# Varying a helical minibinder against bacterial lactoylglutathione lyase

The starting design is a 94-residue minibinder that lays two helices against a bacterial lactoylglutathione lyase. Helix 1 crosses the target's strands and an adjoining loop, while helix 2 meets that loop and the C-terminal tail. Every structure and binding outcome here is a computational prediction, not a measurement.

Target sequence: MASQLFLNLPVQDLQRSVGFFTALGFTFNPDFTDENATCMVVNENAYVMLLVEAYFKTFTTKEVAGTSGSAEAIIAYSVDSREAVDQAVQTALANGGSASQDAQDYGFMYNHSFQDPDGHLWEVFWMDPAGPPAGSPSGEDPAGPQS

Starting binder: SRELEKRKDAVEAAMYYSFFLYMRAGEKIYEKLMAEGGSAAVERSFRRFRRAMYAETRESFKAVRAASGGVERILASYLRNLASIFREFLRSLQ

Folding the sequences together gives this model.
């Protein structure tokens, strides 16, 4: 049942990326860490391997995709509150990341985004554990009739 | 059971993320058309799309929470329904 996911992500400066993701609250497995690579822990079944670009290139004959003007993937992770979504984006912007898209608020889900220092696209979101509110007339117009 | 609750959690997360992807796609189309001049018809089409997306998600969440099994089949049905709602939105803009 518990498949493991490892996302291998090329970075230009490993120390810079470690500092960035540490500021966001991520931790790293020291047993998988050297000058070429580190293992960022998302949870017990999901990891991001940050690989110096030269090392990443040893695993493929393809060019590493550029992040200026093009994208191949969006990496999304959940957090425990709306406030944690905004804090993650503010922290990213303060620590060498850059803006991506505006926040999107659907009521029972709140999503925001940033780019890491290498220009990879990240999304951070909150899902209301209570689920969508029952009995709402539309769900998109929370305000009822004004008298 | 503990295994069923883990499966329900995974299904609910997938439903939330799928809802988000379709809503974002619909919002981008709507915003582009409104920037190009828009129309009352485009606004009505988007409101109908948004309403259908929220309603389907509410109903599917209720179904998952009430289920005693078969939650992955509920997810599969939900994903088909979201795709259908999105296709109808696109068709309404022709």
């Amino acid at each position: 049942m518990a498949s493991q996911l490892f996302l291998n992500l090329p970075v230009q400066d490993l120390q810079r990326s470690v500092g960035f993701f540490t500021a966001l609250g991520f931790t790293f497995n020291p047993d998988f860490t050297d000058e070429n690579a580190t293992c960022m822990v998302v949870n017990e079944n999901a990891y991001v391997m940050l690989l110096v670009e030269a090392y990443f290139k040893t695993f493929t004959t393809k060019e590493v995709a550029g992040t200026s003007g093009s994208a191949e993937a969006i990496i999304a992770y959940s957090v425990d509150s709306r406030e944690a979504v905004d804090q993650a984006v503010q922290t990213a912007l303060a620590n060498g990341g850059s803006a991506s898209q505006d926040a999107q608020d659907y009521g029972f889900m709140y999503n925001h985004s940033f780019q890491d220092p290498d220009g990879h696209l990240w999304e951070v979101f909150w899902m209301d554990p209570a689920g969508p509110p029952a009995g709402s007339p539309s769900g998109e117009d929370p305000a009822g009739p004004q008298s | 059971s503990r295994e069923l609750e883990k499966r329900k959690d995974a299904v609910e997360a997938a439903m939330y993320y799928s809802f988000f992807l379709y809503m974002r796609a619909g919002e981008k189309i709507y915003e582009k058309l409104m920037a190009e001049g828009g129309s009352a018809a485009v606004e009505r089409s988007f409101r109908r799309f948004r309403r259908a997306m929220y309603a389907e998600t509410r109903e599917s969440f209720k179904a998952v929470r009430a289920a005693s099994g078969g939650v992955e089949r509920i997810l599969a049905s939900y994903l088909r329904n979201l795709a259908s709602i999105f296709r109808e939105f696109l068709r309404s803009l022709q």

On binder helix 1, Tyr17, Phe20 and Arg24 gather around target Glu123, while Ala13 and Tyr16 cover target Met127. Both helices contact the target's loop aromatics, Tyr106 and Phe108, and binder Arg58, Phe61 and Arg65 reach the tail. Each design mutates the incumbent, the best binder so far, which at first is the starting sequence.

## Met23→Ile

Binder Met23, on helix 1, rests against target Tyr106. With isoleucine, predicted binding is essentially unchanged, and the incumbent stays. Isoleucine meets the same ring, so either medium-sized hydrophobic side chain seems adequate.

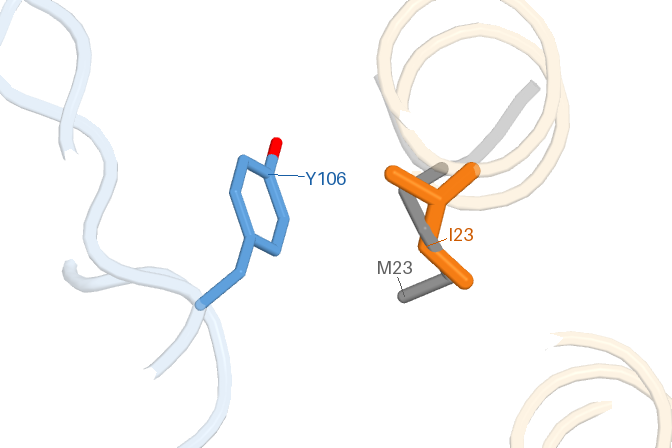
Met23→Ile beside target Tyr106, with the old side chain gray, the new one orange and target residues blue. These views use one predicted model apiece and draw its polar contacts as dashes; a bond that most other predictions lack is treated as absent in the text.

## Tyr16→Ser

Tyr16 lies against target Phe108 and Met127 and hydrogen-bonds to the Asp128 backbone. The serine design is about as likely to bind, by the model, and is not kept. Serine retains only the Met127 contact, suggesting that the ring brings little net benefit.

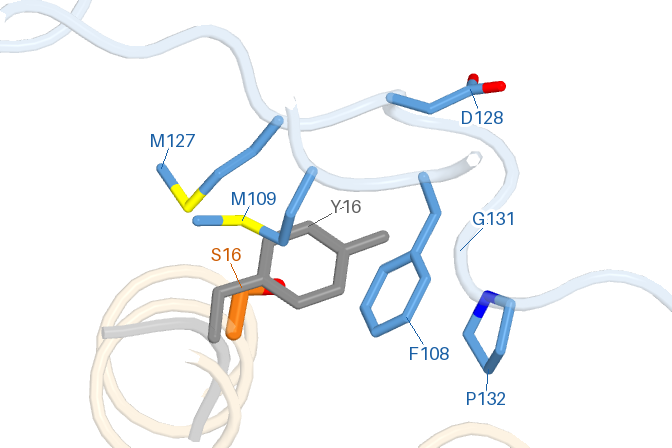
Tyr16→Ser with target Phe108, Met127 and Asp128.

## Lys28→Thr

Lys28, on helix 1, only grazes target Gln101. Threonine leaves predicted binding about level, so lysine stays. The new side chain has no consistent partner, and the lost contact was probably marginal.

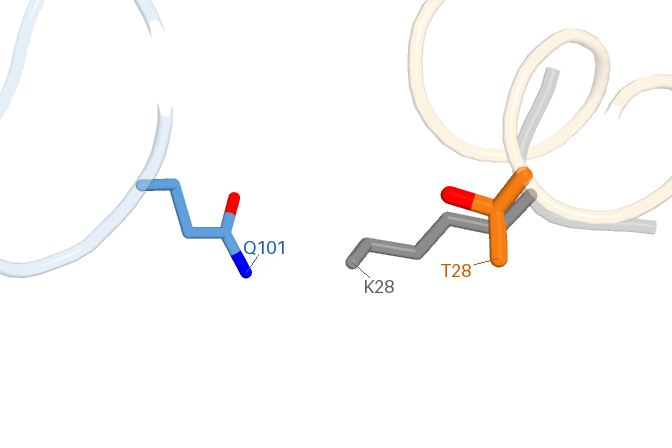
Lys28→Thr near target Gln101.

## Met23→Trp

Tryptophan replaces the methionine lying against target Tyr106. Predicted binding is weaker, and the mutation is dropped. The model cannot place this binder reliably, so there are no contacts to interpret. Since isoleucine is tolerated, the indole may simply be too bulky.

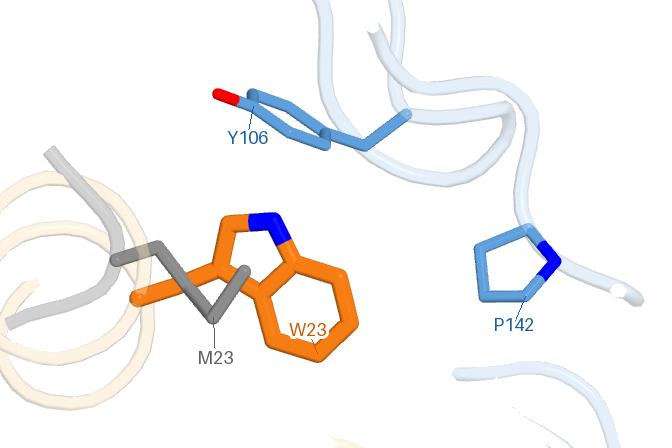
Met23→Trp with target Tyr106 and Pro142.

## Phe61→Met

On helix 2, Phe61 covers target Gly131 and Pro132. Predicted binding holds steady with methionine, and the incumbent stands. Methionine only brushes those residues, but may supply enough nonpolar bulk to substitute for the ring.

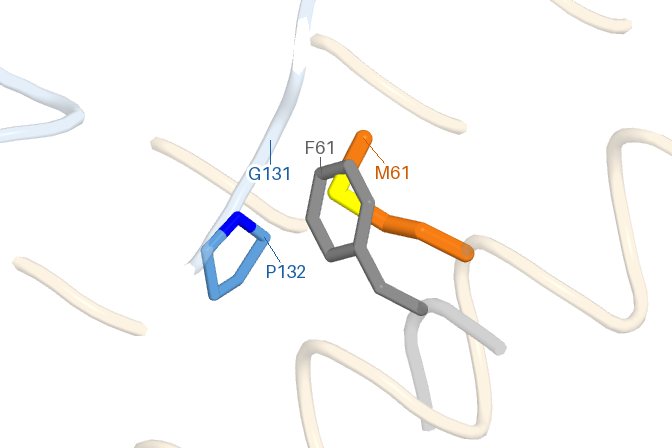
Phe61→Met beside target Gly131 and Pro132.

## Phe19→Met

Phe19, on helix 1, touches both target Tyr106 and Phe108. The model finds the methionine design about equally likely to bind, so phenylalanine remains. Methionine keeps only Phe108, and binder Tyr54 and Thr57 lose some packing against the same loop, apparently at little cost.

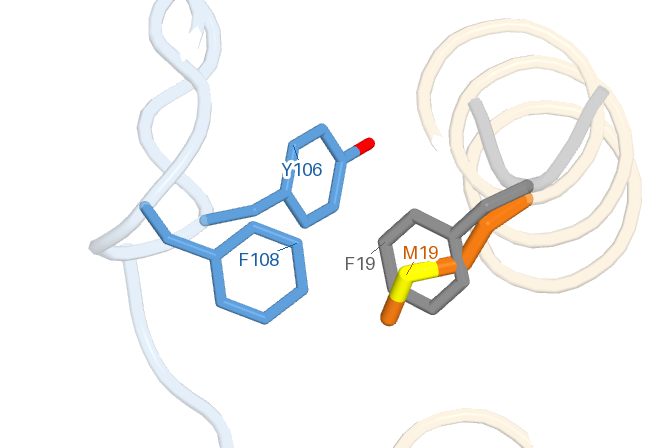
Phe19→Met with target Tyr106 and Phe108.

## Arg24→Lys

Arg24 forms a salt bridge with target Glu123. Lysine makes no appreciable difference to predicted binding and is not adopted. It preserves the bridge and adds a hydrogen bond to target Gln101, behaving as a conservative replacement.

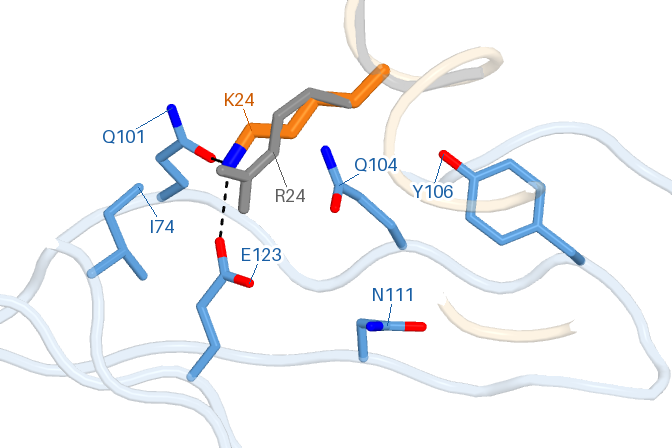
Arg24→Lys with target Gln101, Gln104 and Glu123.

## Arg24→Glu

Glutamate reverses the charge that pairs with target Glu123. Predicted binding is again much the same, and arginine stays. Glu24 sits near that like charge but hydrogen-bonds to target Gln101, which suggests the salt bridge is dispensable in this design.

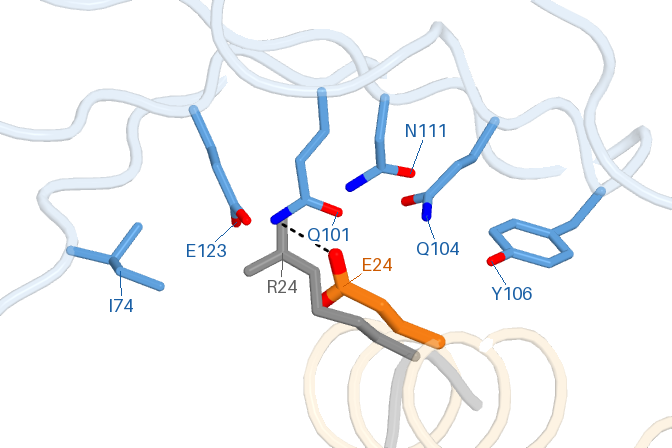
Arg24→Glu with target Gln101, Gln104 and Glu123.

## Glu12→Gln

Glu12, on helix 1, has no persistent contact with the target. With glutamine, predicted binding is stronger, and this design becomes the incumbent. Gln12 lightly touches target Asp128 and Pro129. Binder Arg24 gains a hydrogen bond to target Gln104, while binder Arg65 loses its bond to the Pro129 backbone. Removing a negative charge near Asp128 plausibly relieves repulsion.

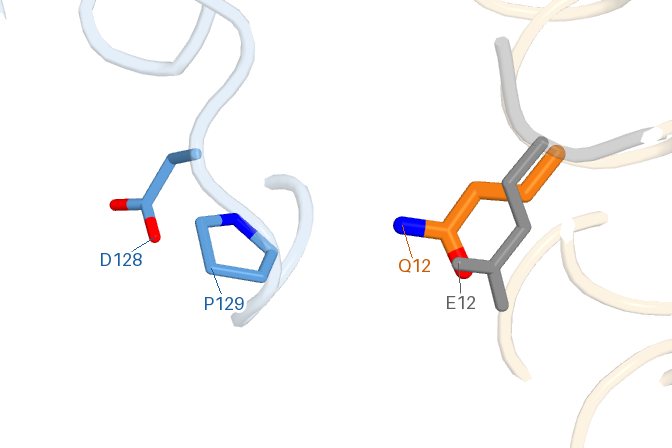
Glu12→Gln near target Asp128 and Pro129.

## Phe20→Tyr

Phe20 nestles among target Tyr106, Met109, Asn111 and Glu123. The tyrosine design is more likely to bind, by the model, so Tyr20 joins Gln12 in the incumbent. The ring keeps its neighbours and adds a hydrogen bond to Glu123. A hydroxyl probably suits this site because it is partly nonpolar and partly polar.

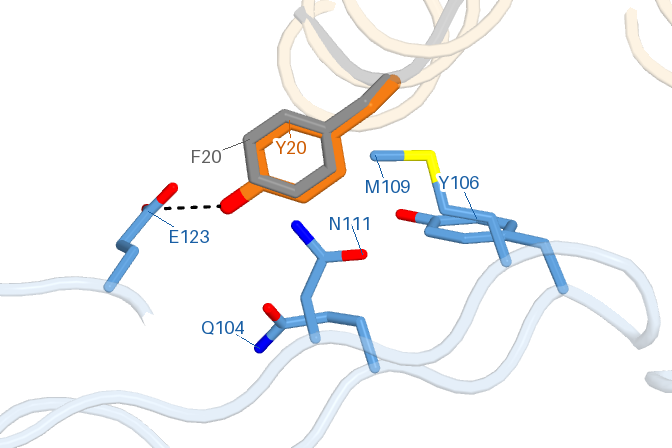
Phe20→Tyr among target Tyr106, Met109, Asn111 and Glu123.

## Phe61→Ser

Phe61 now lies along target Ala130, Gly131 and Pro132. Serine gives weaker predicted binding and is discarded. It makes no lasting contact, and binder Tyr16 loses its hydrogen bonds to the tail's backbone. Unlike methionine, serine is probably too small and polar to support this stretch.

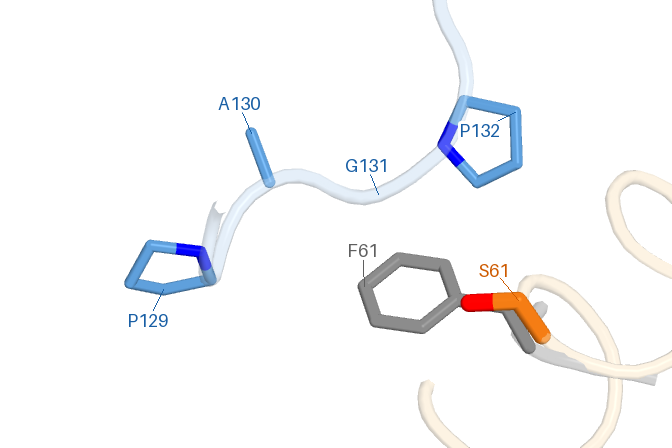
Phe61→Ser beside target Ala130, Gly131 and Pro132.

## Tyr54→His

Tyr54, on helix 2, leans on target Phe108 and hydrogen-bonds to the Tyr106 backbone. Predicted binding is far weaker with histidine, so tyrosine stays. His54 only skims both residues, and several binder contacts with the tail disappear. The shorter, more polar ring seems unable to reproduce either the bond or the packing.

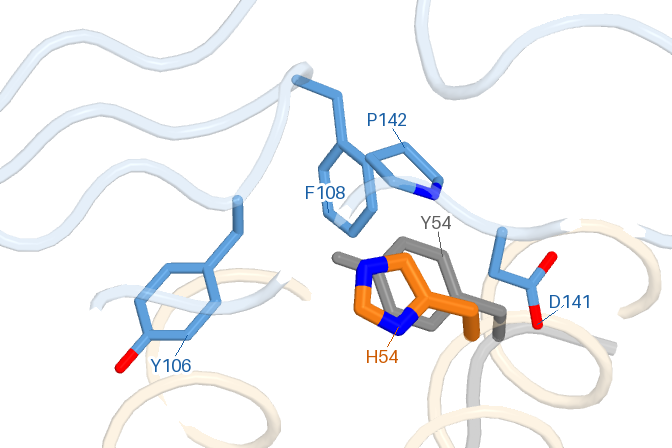
Tyr54→His with target Tyr106 and Phe108.

## Tyr54→Leu

Leucine replaces the same tyrosine, which links target Phe108 and the Tyr106 backbone. By the model, this design is less likely to bind, and it is set aside. Leucine keeps the Phe108 contact but lacks the hydrogen bond, and a new salt bridge from binder Arg51 to target Asp141 does not make up the difference. Hydrophobic packing appears to do only part of tyrosine's job.

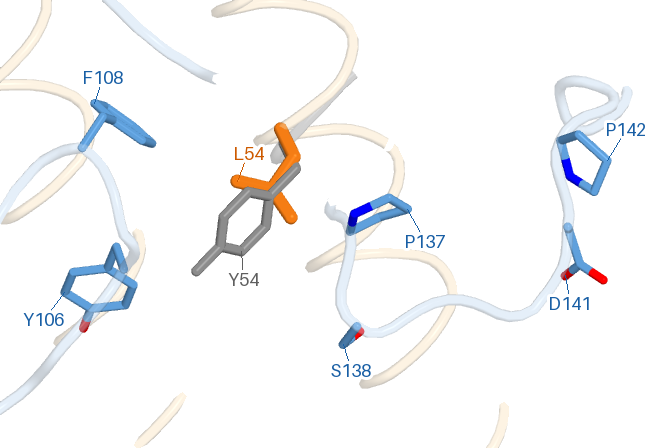
Tyr54→Leu with target Tyr106, Phe108 and Asp141.

## Tyr16→Ala

In the incumbent, Tyr16 contacts target Phe108, Met127 and Pro132 and bonds to the backbone of Asp128 and Gly131. With alanine, predicted binding is far stronger, and the mutation is carried forward. Ala16 touches only Met127, but the surroundings shift: binder Lys6 pairs with target Glu44, binder Gln12 reaches Met127, and binder Ala13 moves from Met127 to target Phe125.

Removing the ring may let helix 1 settle more favorably. Size cannot be the whole story, since serine made no difference earlier. Alanine's greater helix propensity and nonpolar character may matter, as may the presence of Gln12 and Tyr20.

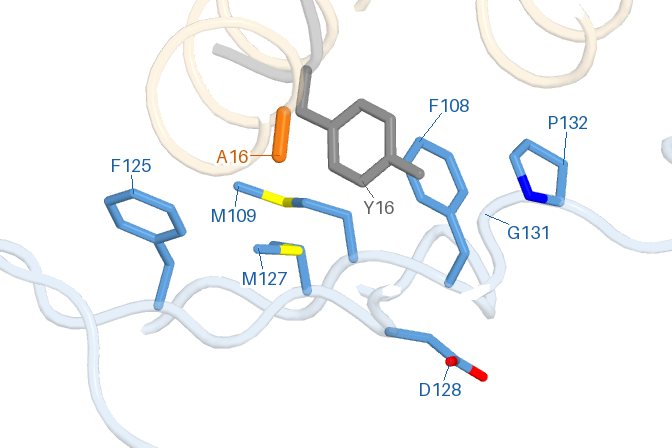
Tyr16→Ala with target Phe108, Phe125 and Met127.

## Glu43→Thr

Glu43, on helix 2, has no regular partner on the target. Predicted binding hardly moves with threonine, and the incumbent is retained. Threonine also stays clear of the target, as expected for a position outside the interface.

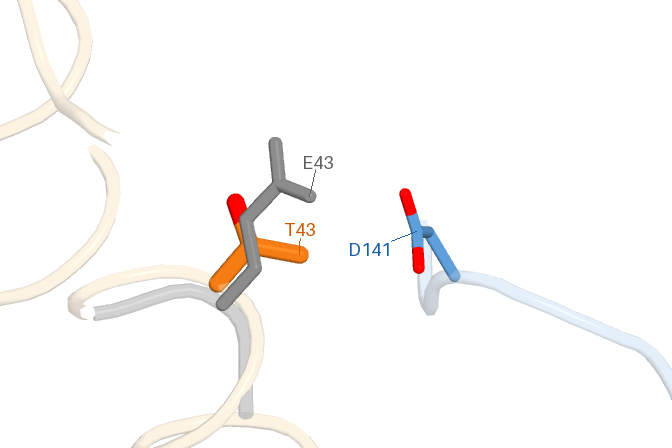
Glu43→Thr with target Asp141.

## Lys32→Arg

Lys32, on helix 1, does not engage the target. The arginine design is about as likely to bind, by the model, and is not taken forward. Arginine finds no partner either. Binder Tyr30 and Phe46 pick up target Pro145, without evident benefit.

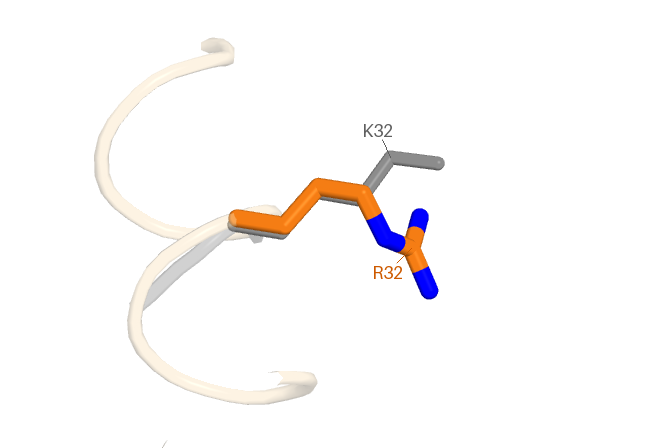
Lys32→Arg, with no target residue close enough to draw.

## Phe61→Lys

With Ala16 in place, Phe61 sits among target Phe108, Met127, Pro129 and Gly131. Lysine makes predicted binding far weaker and is rejected. It touches only Gly131 and Pro132, while binder Gln12 loses a hydrogen bond to the Pro129 backbone and binder Ala13 leaves target Phe125. A charged group is probably a poor match for this largely nonpolar site.

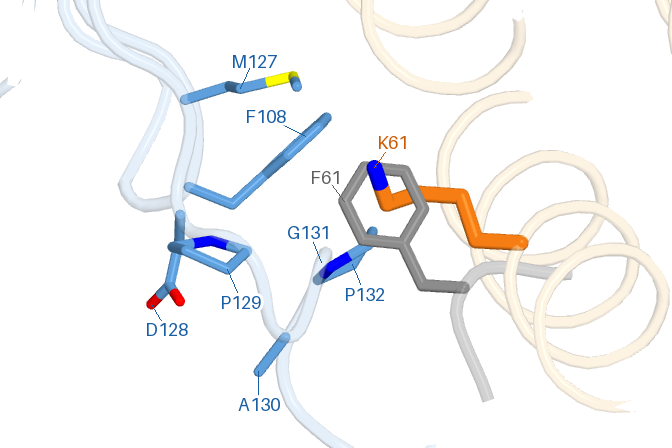
Phe61→Lys among target Phe108, Met127, Pro129, Gly131 and Pro132.

## Tyr17→Glu

Tyr17 lies over target Ala76, Phe125 and Glu123, hydrogen-bonding to the last. Predicted binding is weaker with glutamate, so tyrosine remains. The packing is gone, Glu17 brings a like charge close to Glu123, and binder Tyr20 loses its bonds to target Asn111 and Glu123. Lost packing and repulsion may both contribute.

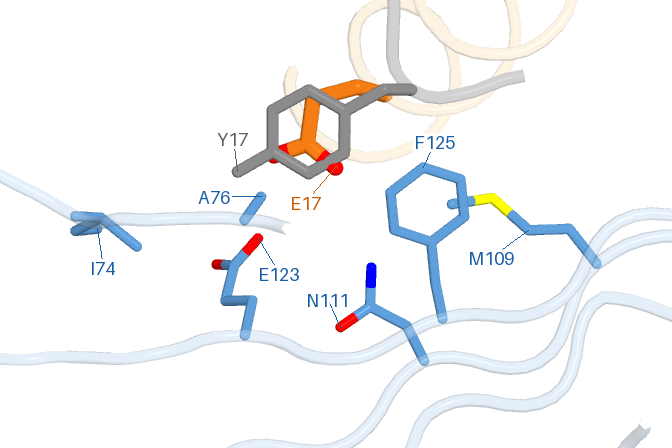
Tyr17→Glu with target Ala76, Glu123 and Phe125.

## The final design: Glu12→Gln + Tyr16→Ala + Phe20→Tyr

The best design of the series carries these three mutations, all on helix 1. Its predicted binding is far stronger than the starting design's, and its interface is modelled with confidence.

Final binder: SRELEKRKDAVQAAMAYSFYLYMRAGEKIYEKLMAEGGSAAVERSFRRFRRAMYAETRESFKAVRAASGGVERILASYLRNLASIFREFLRSLQ

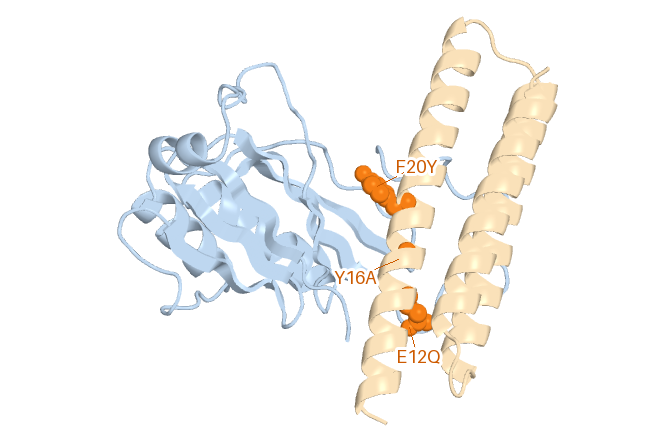
The final complex, with the target pale blue, the binder pale orange and side chains that differ from the start as orange spheres.

## What this target wants from a binder

On helix 1, the predictions favor tyrosines at binder positions 17 and 20, with their rings against the target's strands and their hydroxyls bonded to target Glu123. They also favor a small, nonpolar alanine at 16, against target Met127, and neutral glutamine over glutamate at 12, near target Asp128.

On helix 2, they favor tyrosine at 54, which reaches both target Phe108 and the Tyr106 backbone, and a large hydrophobic residue such as phenylalanine at 61. Binder Glu27 also bonds to target Tyr106, and binder Arg50 and Arg58 to the tail's backbone, though no design tests their importance.

Binder positions 19, 24, 28, 32 and 43 tolerate the mutations tried, and 23 accepts isoleucine. By the model, the things to avoid are tryptophan at 23, an acid at 17, histidine or leucine at 54, and a small polar or positively charged side chain at 61.